Mutating a minibinder against a DUF2470 domain-containing protein

The target is a DUF2470 domain-containing protein from a Gammaproteobacteria bacterium.

Target sequence: MKKLSEDDKDGIIEHMNSDHPDAVLLYLRHYAKLPLSESGVIVDVEENEIKVKATIRNKNSGELKNAMVVIPLIRRVETIKEAEHVMVEMFLAAKKALEV

Starting binder sequence: MVNPAVMKTVLDFVDSGDEEHWRLAKKMVKRIYKQAMRKTKDEEKKKKIKKVYDKIMDMFDNGDYKDKEIRERLRALLLYFFALLN

A model of the two together, with the target as the first chain:
Amino acid sequence: MKKLSEDDKDGIIEHMNSDHPDAVLLYLRHYAKLPLSESGVIVDVEENEIKVKATIRNKNSGELKNAMVVIPLIRRVETIKEAEHVMVEMFLAAKKALEV
Amino acid sequence: MVNPAVMKTVLDFVDSGDEEHWRLAKKMVKRIYKQAMRKTKDEEKKKKIKKVYDKIMDMFDNGDYKDKEIRERLRALLLYFFALLN
Repeated sequence: MKKLSEDDKDGIIEHMNSDHPDAVLLYLRHYAKLPLSESGVIVDVEENEIKVKATIRNKNSGELKNAMVVIPLIRRVETIKEAEHVMVEMFLAAKKALEV
Repeated sequence: MVNPAVMKTVLDFVDSGDEEHWRLAKKMVKRIYKQAMRKTKDEEKKKKIKKVYDKIMDMFDNGDYKDKEIRERLRALLLYFFALLN
């Protein structure tokens, strides 16, 4: 079974956190159903999911809290190219669903 | 320059006293280190970065994440490490 290398995972994480923090936020709001998320940082990537440190605003207190959130990918990915395609697809679907 | 949100996440994970956060922080620092070593050309700067990185990894491997004093010492070392990279 083909798997992402650690270098592949590192590259995906670095790219997404650096260039696409907006996508990470939309994944939290849409797929994790956390509409009060203010930001997210991908901390780990596997073939079928990503782990995100989410910063979420409490509706009542206004206080920001951190939570670890696992977001399943819509498809298993085994290469960087597959991961890019899936993450772009998830981003566009989240944008449409959230009307942004 | 290291992404500020990533640096803050590392520091928050170390401060939390949680085993899983400790493990994730270690992975994140390894990732930051590999990126920094690819970008850095100055051999003397690379030596400084590696020396501090080795100390940080030793603390991740051997330090008690439940001990507040250990977490505070690692946090301080990480701040110095990040300063070298920026």

Every structure and change in binding described here is computed, not measured.

What does p.Lys34Arg do in the binder's second helix?

Prediction: Affinity increases, and the mutation is kept. Binder Lys34 forms salt bridges with target Asp7 and Asp10, whereas Arg34 pairs with Glu6 and Asp10. Arginine's broad charged group may suit this acidic helix better. Nearby, binder Lys27 and Arg38 gain bridges to target Glu46 and Asp7, respectively.

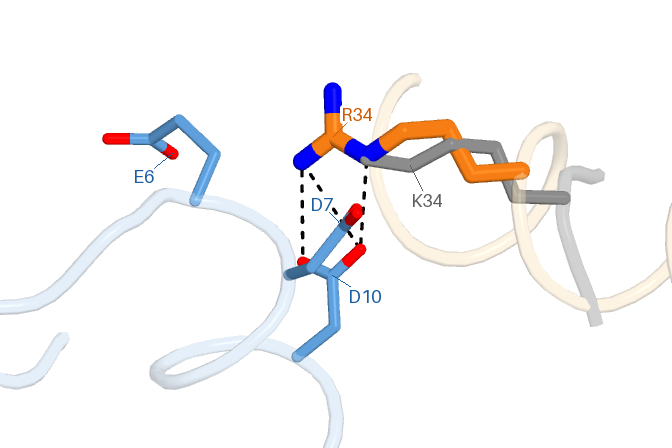
The p.Lys34Arg site, with the old side chain gray, the new one orange, and target Glu6, Asp7 and Asp10 blue. Only one of the repeated predictions is pictured each time, with dashes for its possible hydrogen bonds; only those that persist from model to model count as bonds in the text.

How do p.Asp12Asn and p.Arg31Asn fare together?

Prediction: Affinity decreases sharply. In the best design so far, binder Arg31 bridges to target Glu6, Asp10 and Asp44 and rests against Ile13, while binder Asp12 grazes target Asn66. The candidate cannot be placed reliably. Losing the arginine's charge may contribute, but neither mutation is tested alone.

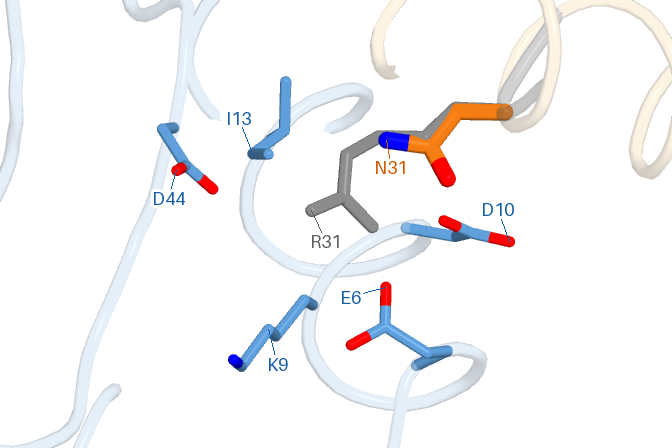
The p.Arg31Asn mutation overlaid on the earlier pose, near target Glu6, Asp10, Ile13 and Asp44.

What follows from p.Phe13Leu, p.Glu20Asp, p.Arg31Lys and p.Arg34Lys?

Prediction: Affinity decreases greatly, with no dependable binding arrangement. Beforehand, binder Phe13 lies against target Val43, Lys53 and Met68, binder Glu20 pairs with target Lys51, and both arginines engage the acidic helix. Every charge is preserved, which suggests that reach and shape also matter.

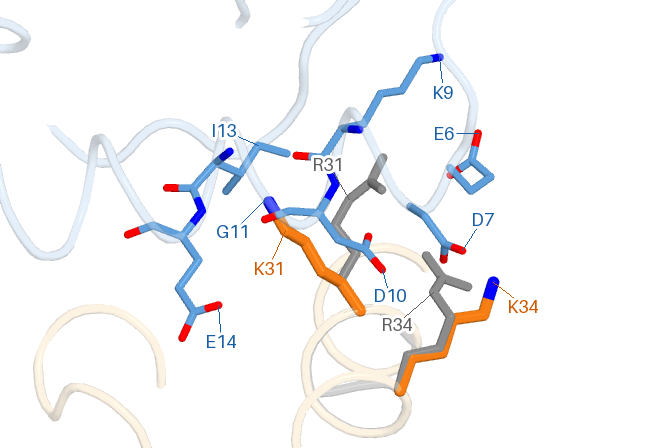
The p.Arg31Lys and p.Arg34Lys mutations overlaid on the earlier pose, near target Glu6, Asp7, Asp10 and Ile13.

What happens with p.Val6Ala, p.Asp12Gln, p.Leu24Ile and p.Arg31Phe?

Prediction: There is a large decrease in affinity. Binder Val6, Asp12 and Leu24 make only glancing contacts beforehand, while Arg31 sits among the target's carboxylates. A rigid, uncharged ring may fit poorly there, although the candidate yields no trustworthy complex to confirm this.

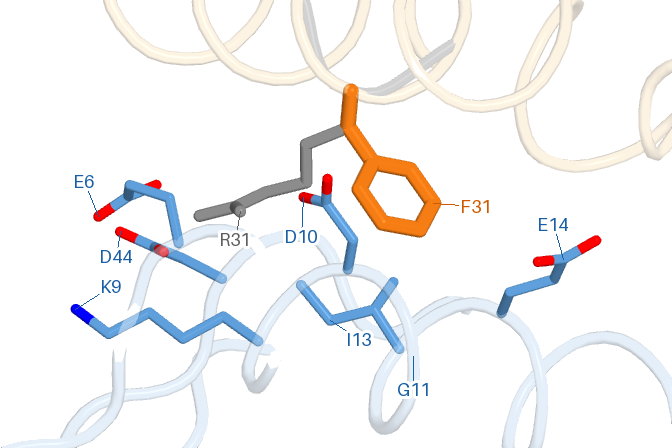
The p.Arg31Phe mutation overlaid on the earlier pose, near target Glu6, Asp10, Ile13 and Asp44.

How does the binder respond to p.Met28Val with p.Arg34Asn?

Prediction: Affinity decreases steeply, and the binder's placement becomes uncertain. Binder Met28 normally covers target Val43, and binder Arg34 pairs with target Glu6 and Asp10. Both replacements are shorter and asparagine is neutral, so lost packing, lost attraction or both could be responsible.

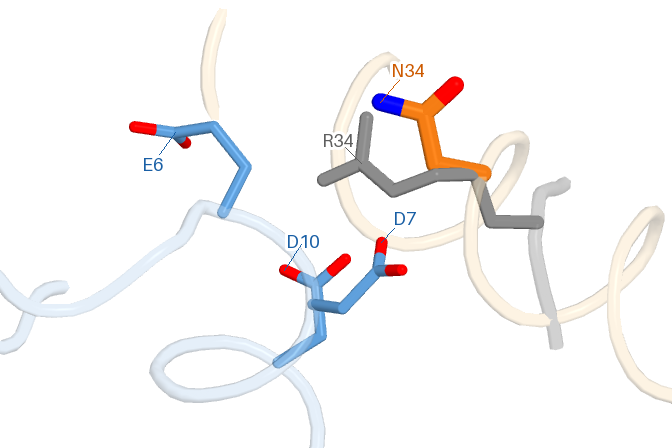
The p.Arg34Asn site with target Glu6, Asp7 and Asp10.

What if only p.Phe13Leu and p.Glu20Asp are made?

Prediction: Affinity decreases. Binder Leu13 merely brushes target Val43 and Met68, where phenylalanine sat snugly, and binder Asp20 loses the bridge to target Lys51. The smaller side chains seem to fall short of the target's strands. New packing by binder Thr9 and His21 does not compensate.

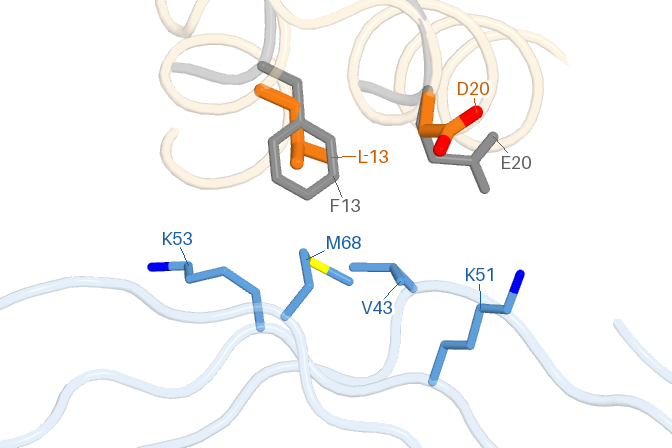
The p.Phe13Leu and p.Glu20Asp sites with target Val43, Lys51, Lys53 and Met68.

What comes of pairing p.Ala5Phe with p.Met28Val?

Prediction: Affinity decreases markedly, and no reliable complex emerges. Binder Ala5 lies at the edge of target Val41, where a ring might crowd the interface. At binder position 28, valine may miss target Val43, and it favors helices less than methionine does. The two effects cannot be separated.

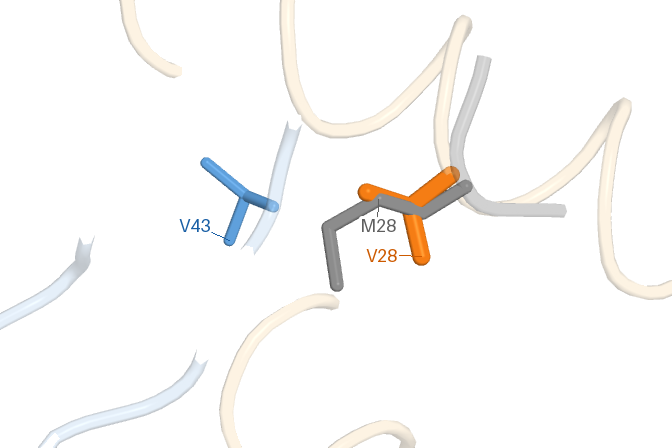
The p.Met28Val site with target Val43.

What is the effect of p.Phe13Met, p.His21Glu, p.Tyr33Phe and p.Met59Ile?

Prediction: Affinity increases, and all four enter the best design so far. Binder His21 only skims target Met68, but Glu21 packs against it and forms a salt bridge with target Lys53. Binder Met13 retains contact with target Val43 and Lys53, while positions 33 and 59 have no lasting target contact. The new charge pair is a plausible, unproven source of the gain.

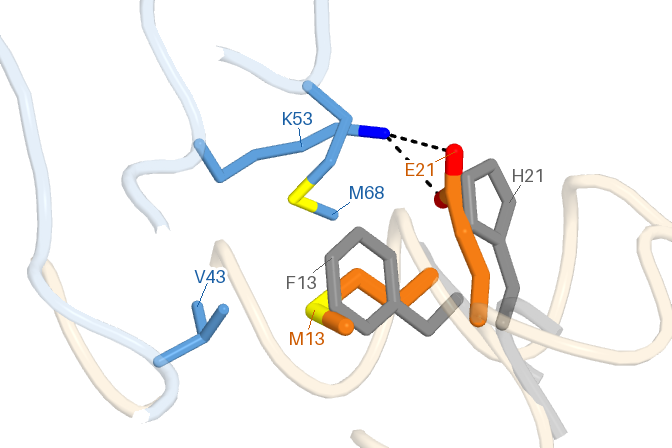
The p.Phe13Met and p.His21Glu sites with target Val43, Lys53 and Met68.

Where do p.Glu20Thr and p.Arg34His lead?

Prediction: A large decrease in affinity follows. Binder Thr20 gives up the salt bridge to target Lys51, and binder His34 gives up the one to target Asp10. Shorter, largely neutral side chains probably weaken attraction to the strands and the helix at once.

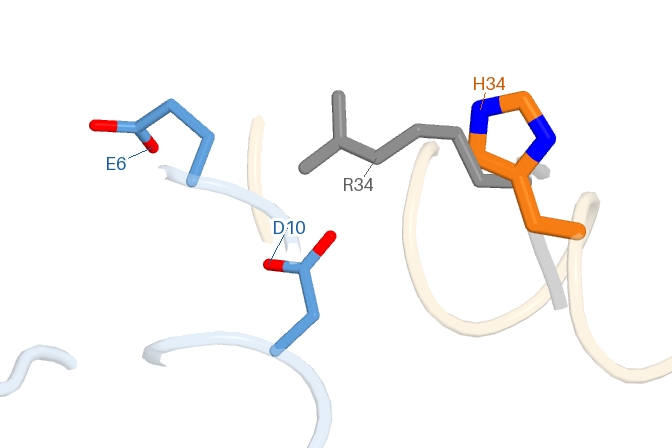
The p.Arg34His site with target Glu6 and Asp10.

How does a candidate with p.Asp12Gly, p.Met13Lys, p.Glu21Met and p.Arg31Ala compare?

Prediction: Affinity decreases sharply, leaving no credible docked structure. The mutations remove the charges that link binder Glu21 to target Lys53 and binder Arg31 to target Asp10 and Asp44. Binder Lys13 might also repel target Lys53, and glycine can loosen a helix. Any of these could contribute.

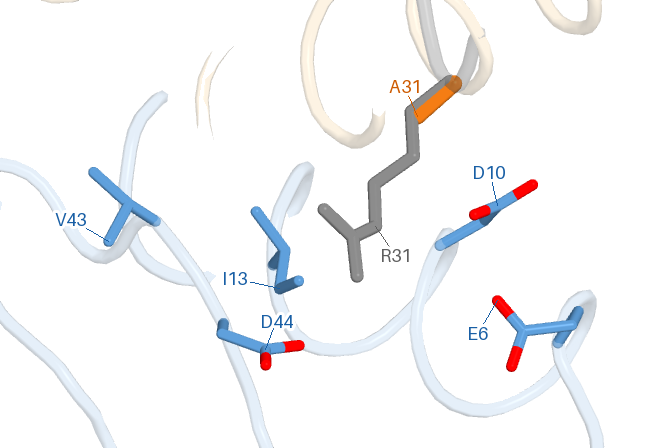
The p.Arg31Ala mutation overlaid on the earlier pose, near target Asp10, Ile13, Val43 and Asp44.

What do p.Arg31Gln and p.Arg34Gln do?

Prediction: Affinity decreases greatly. Both binder arginines pair with target Asp10 beforehand, and Arg31 also reaches target Asp44 and the backbone of Val43. The candidate's own contacts are unresolved. Glutamine can hydrogen bond but has no charge, so polarity alone at both positions appears insufficient.

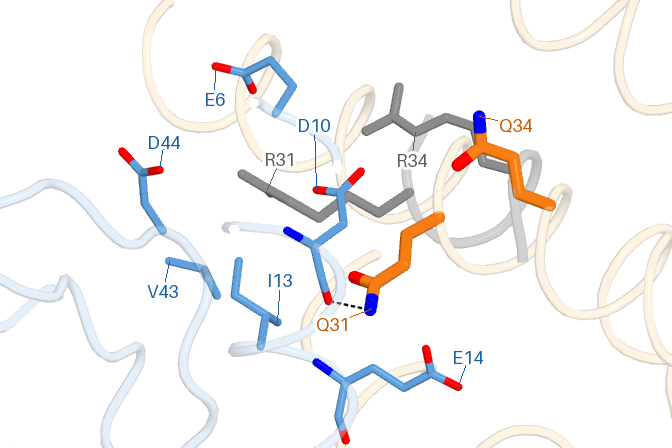
The p.Arg31Gln and p.Arg34Gln sites with target Glu6, Asp10, Val43 and Asp44.

What about p.Thr9Glu, in the binder's first helix?

Prediction: This single mutation decreases affinity by a wide margin. Binder Glu9 lies against target Val41 and Lys53 just as threonine does, so the contacts do not explain the result. One possibility is the cost of drawing a carboxylate out of water beside a valine.

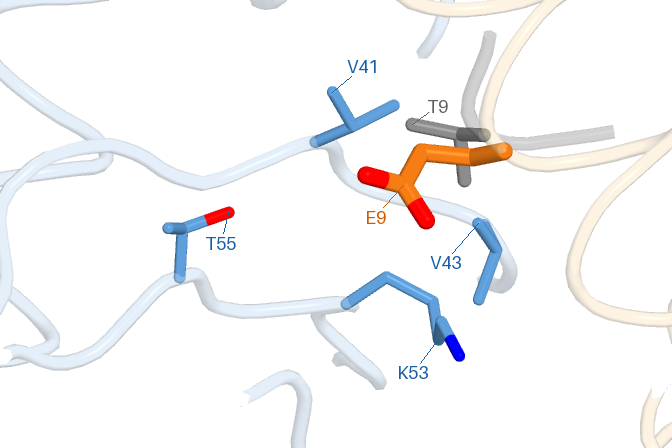
The p.Thr9Glu site with target Val41, Val43, Lys53 and Thr55.

How does p.Asp12Val combine with p.Arg31Asn?

Prediction: Affinity is essentially unchanged, and the candidate is not adopted. Binder Asn31 still touches target Asp10 but loses the arginine's salt bridges. Meanwhile, binder Val12 settles against target Asn66, and binder Lys27 and Arg34 gain bridges to target Glu6 and Asp7, respectively. These gains may offset the loss, making Arg31 replaceable in this setting.

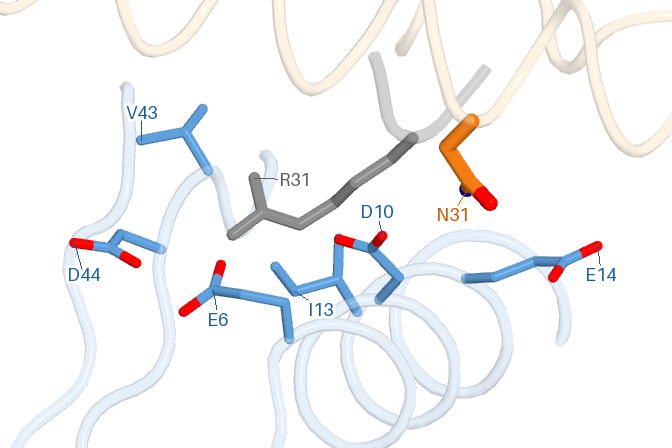
The p.Arg31Asn site with target Glu6, Asp10, Ile13, Val43 and Asp44.

What results from p.Asn3Pro and p.Arg38Lys?

Prediction: Affinity increases, and both are carried forward. In the binder's opening loop, Pro3 trades a hydrogen bond to the backbone of target Asn17 for packing against Ser18. Binder Lys38 bridges to target Asp7, whereas Arg38 by this stage has no steady partner, and binder Met28 now reaches target Ile13. A stiffer loop or a better-placed charge could account for the gain.

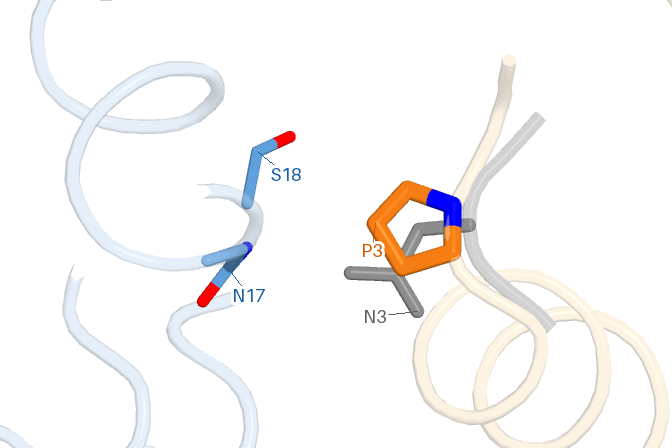
The p.Asn3Pro site with target Asn17 and Ser18.

What changes with p.Pro3Asn, p.Gln35Leu, p.Met57Glu and p.Glu69Lys?

Prediction: Affinity decreases. Binder Asn3 leaves target Ser18 and returns to the Asn17 backbone. Binder Leu35 touches target Glu14 but cannot keep glutamine's hydrogen bond to it, and binder Lys39 loses its bridge there too. Binder positions 57 and 69 remain off the interface. Undoing the proline may matter, but no cause is isolated.

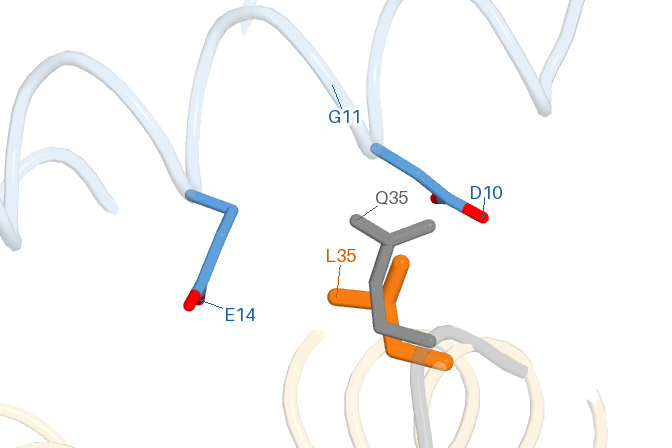
The p.Gln35Leu site with target Asp10, Gly11 and Glu14.

How do p.Gln35Leu, p.Lys39Asn, p.Phe81Met and p.Leu84Ile perform?

Prediction: The result is a decrease in affinity. Binder Leu35 preserves packing against target Asp10 and Glu14, but Glu14 loses both its hydrogen bond from binder Gln35 and its salt bridge from Lys39. Leaving that carboxylate without these partners is plausibly costly. Binder positions 81 and 84 make no sustained target contact.

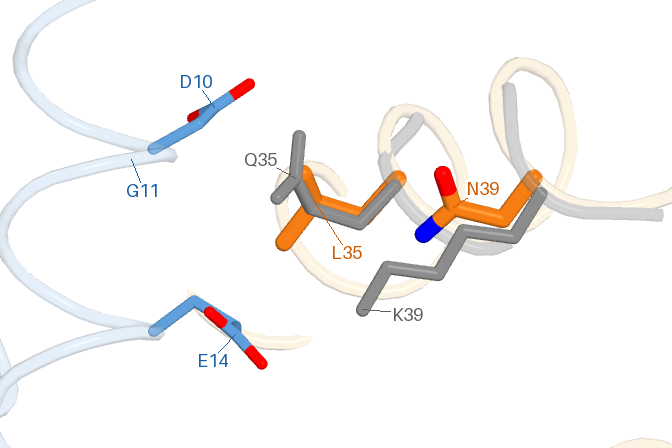
The p.Gln35Leu and p.Lys39Asn sites with target Asp10, Gly11 and Glu14.

What do p.Val29Ala, p.Gln35Leu, p.Lys51Ala and p.Tyr80Lys do in the binder?

Prediction: Affinity increases, and all four are kept. Binder Leu35 again lies against target Asp10 and Glu14 without the hydrogen bond, but now binder Lys39 retains its bridge to Glu14, which may make leucine acceptable. Binder positions 29, 51 and 80 do not steadily touch the target, so the contacts leave the gain unexplained.

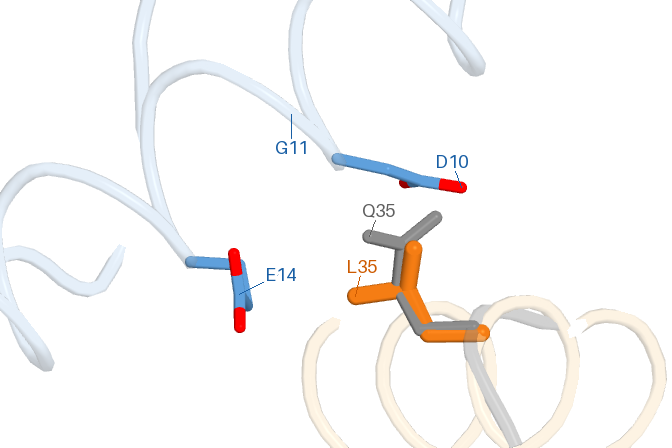
The p.Gln35Leu site beside target Asp10, Gly11 and Glu14.

This candidate is the best overall, with predicted affinity far above that of the starting binder.

Final binder sequence: MVPPAVMKTVLDMVDSGDEEEWRLAKKMAKRIFRLAMKKTKDEEKKKKIKAVYDKIMDIFDNGDYKDKEIRERLRALLLKFFALLN

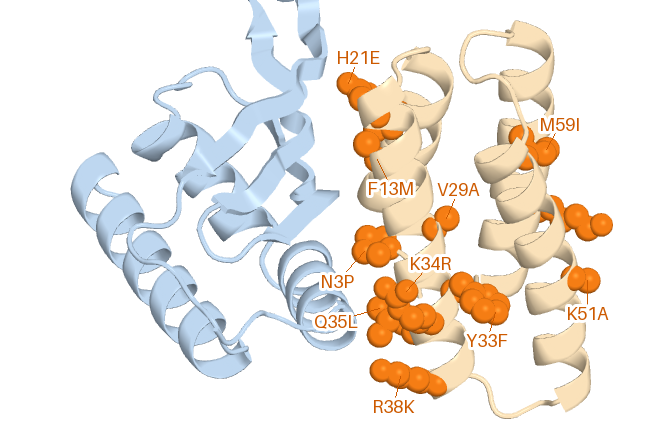
The final complex, with the target pale blue, the binder pale orange, and side chains that differ from the start as orange spheres.

The predictions favor long, positive side chains along the binder's second helix, facing the target's acidic residues. Binder Arg31 and Arg34 engage target Glu6 and Asp10, while binder Lys27, Lys38 and Lys39 meet target Asp44, Asp7 and Glu14, respectively. Opposite target Lys51 and Lys53 the preferred charge reverses, with glutamates at binder positions 20 and 21.

The favored packing uses uncharged side chains: binder Pro3 on target Ser18, Thr9 on target Val41, Met13 and Met28 on target Val43, Leu24 on target Met68, and Leu35 along the target's acidic helix.

The predictions argue most directly against glutamate at binder position 9. They also discourage shortening binder Glu20 or Met28, and neutralizing Arg34, Lys39 or, without compensating contacts, Arg31. Those warnings come from combined mutations, so each position's own share remains uncertain.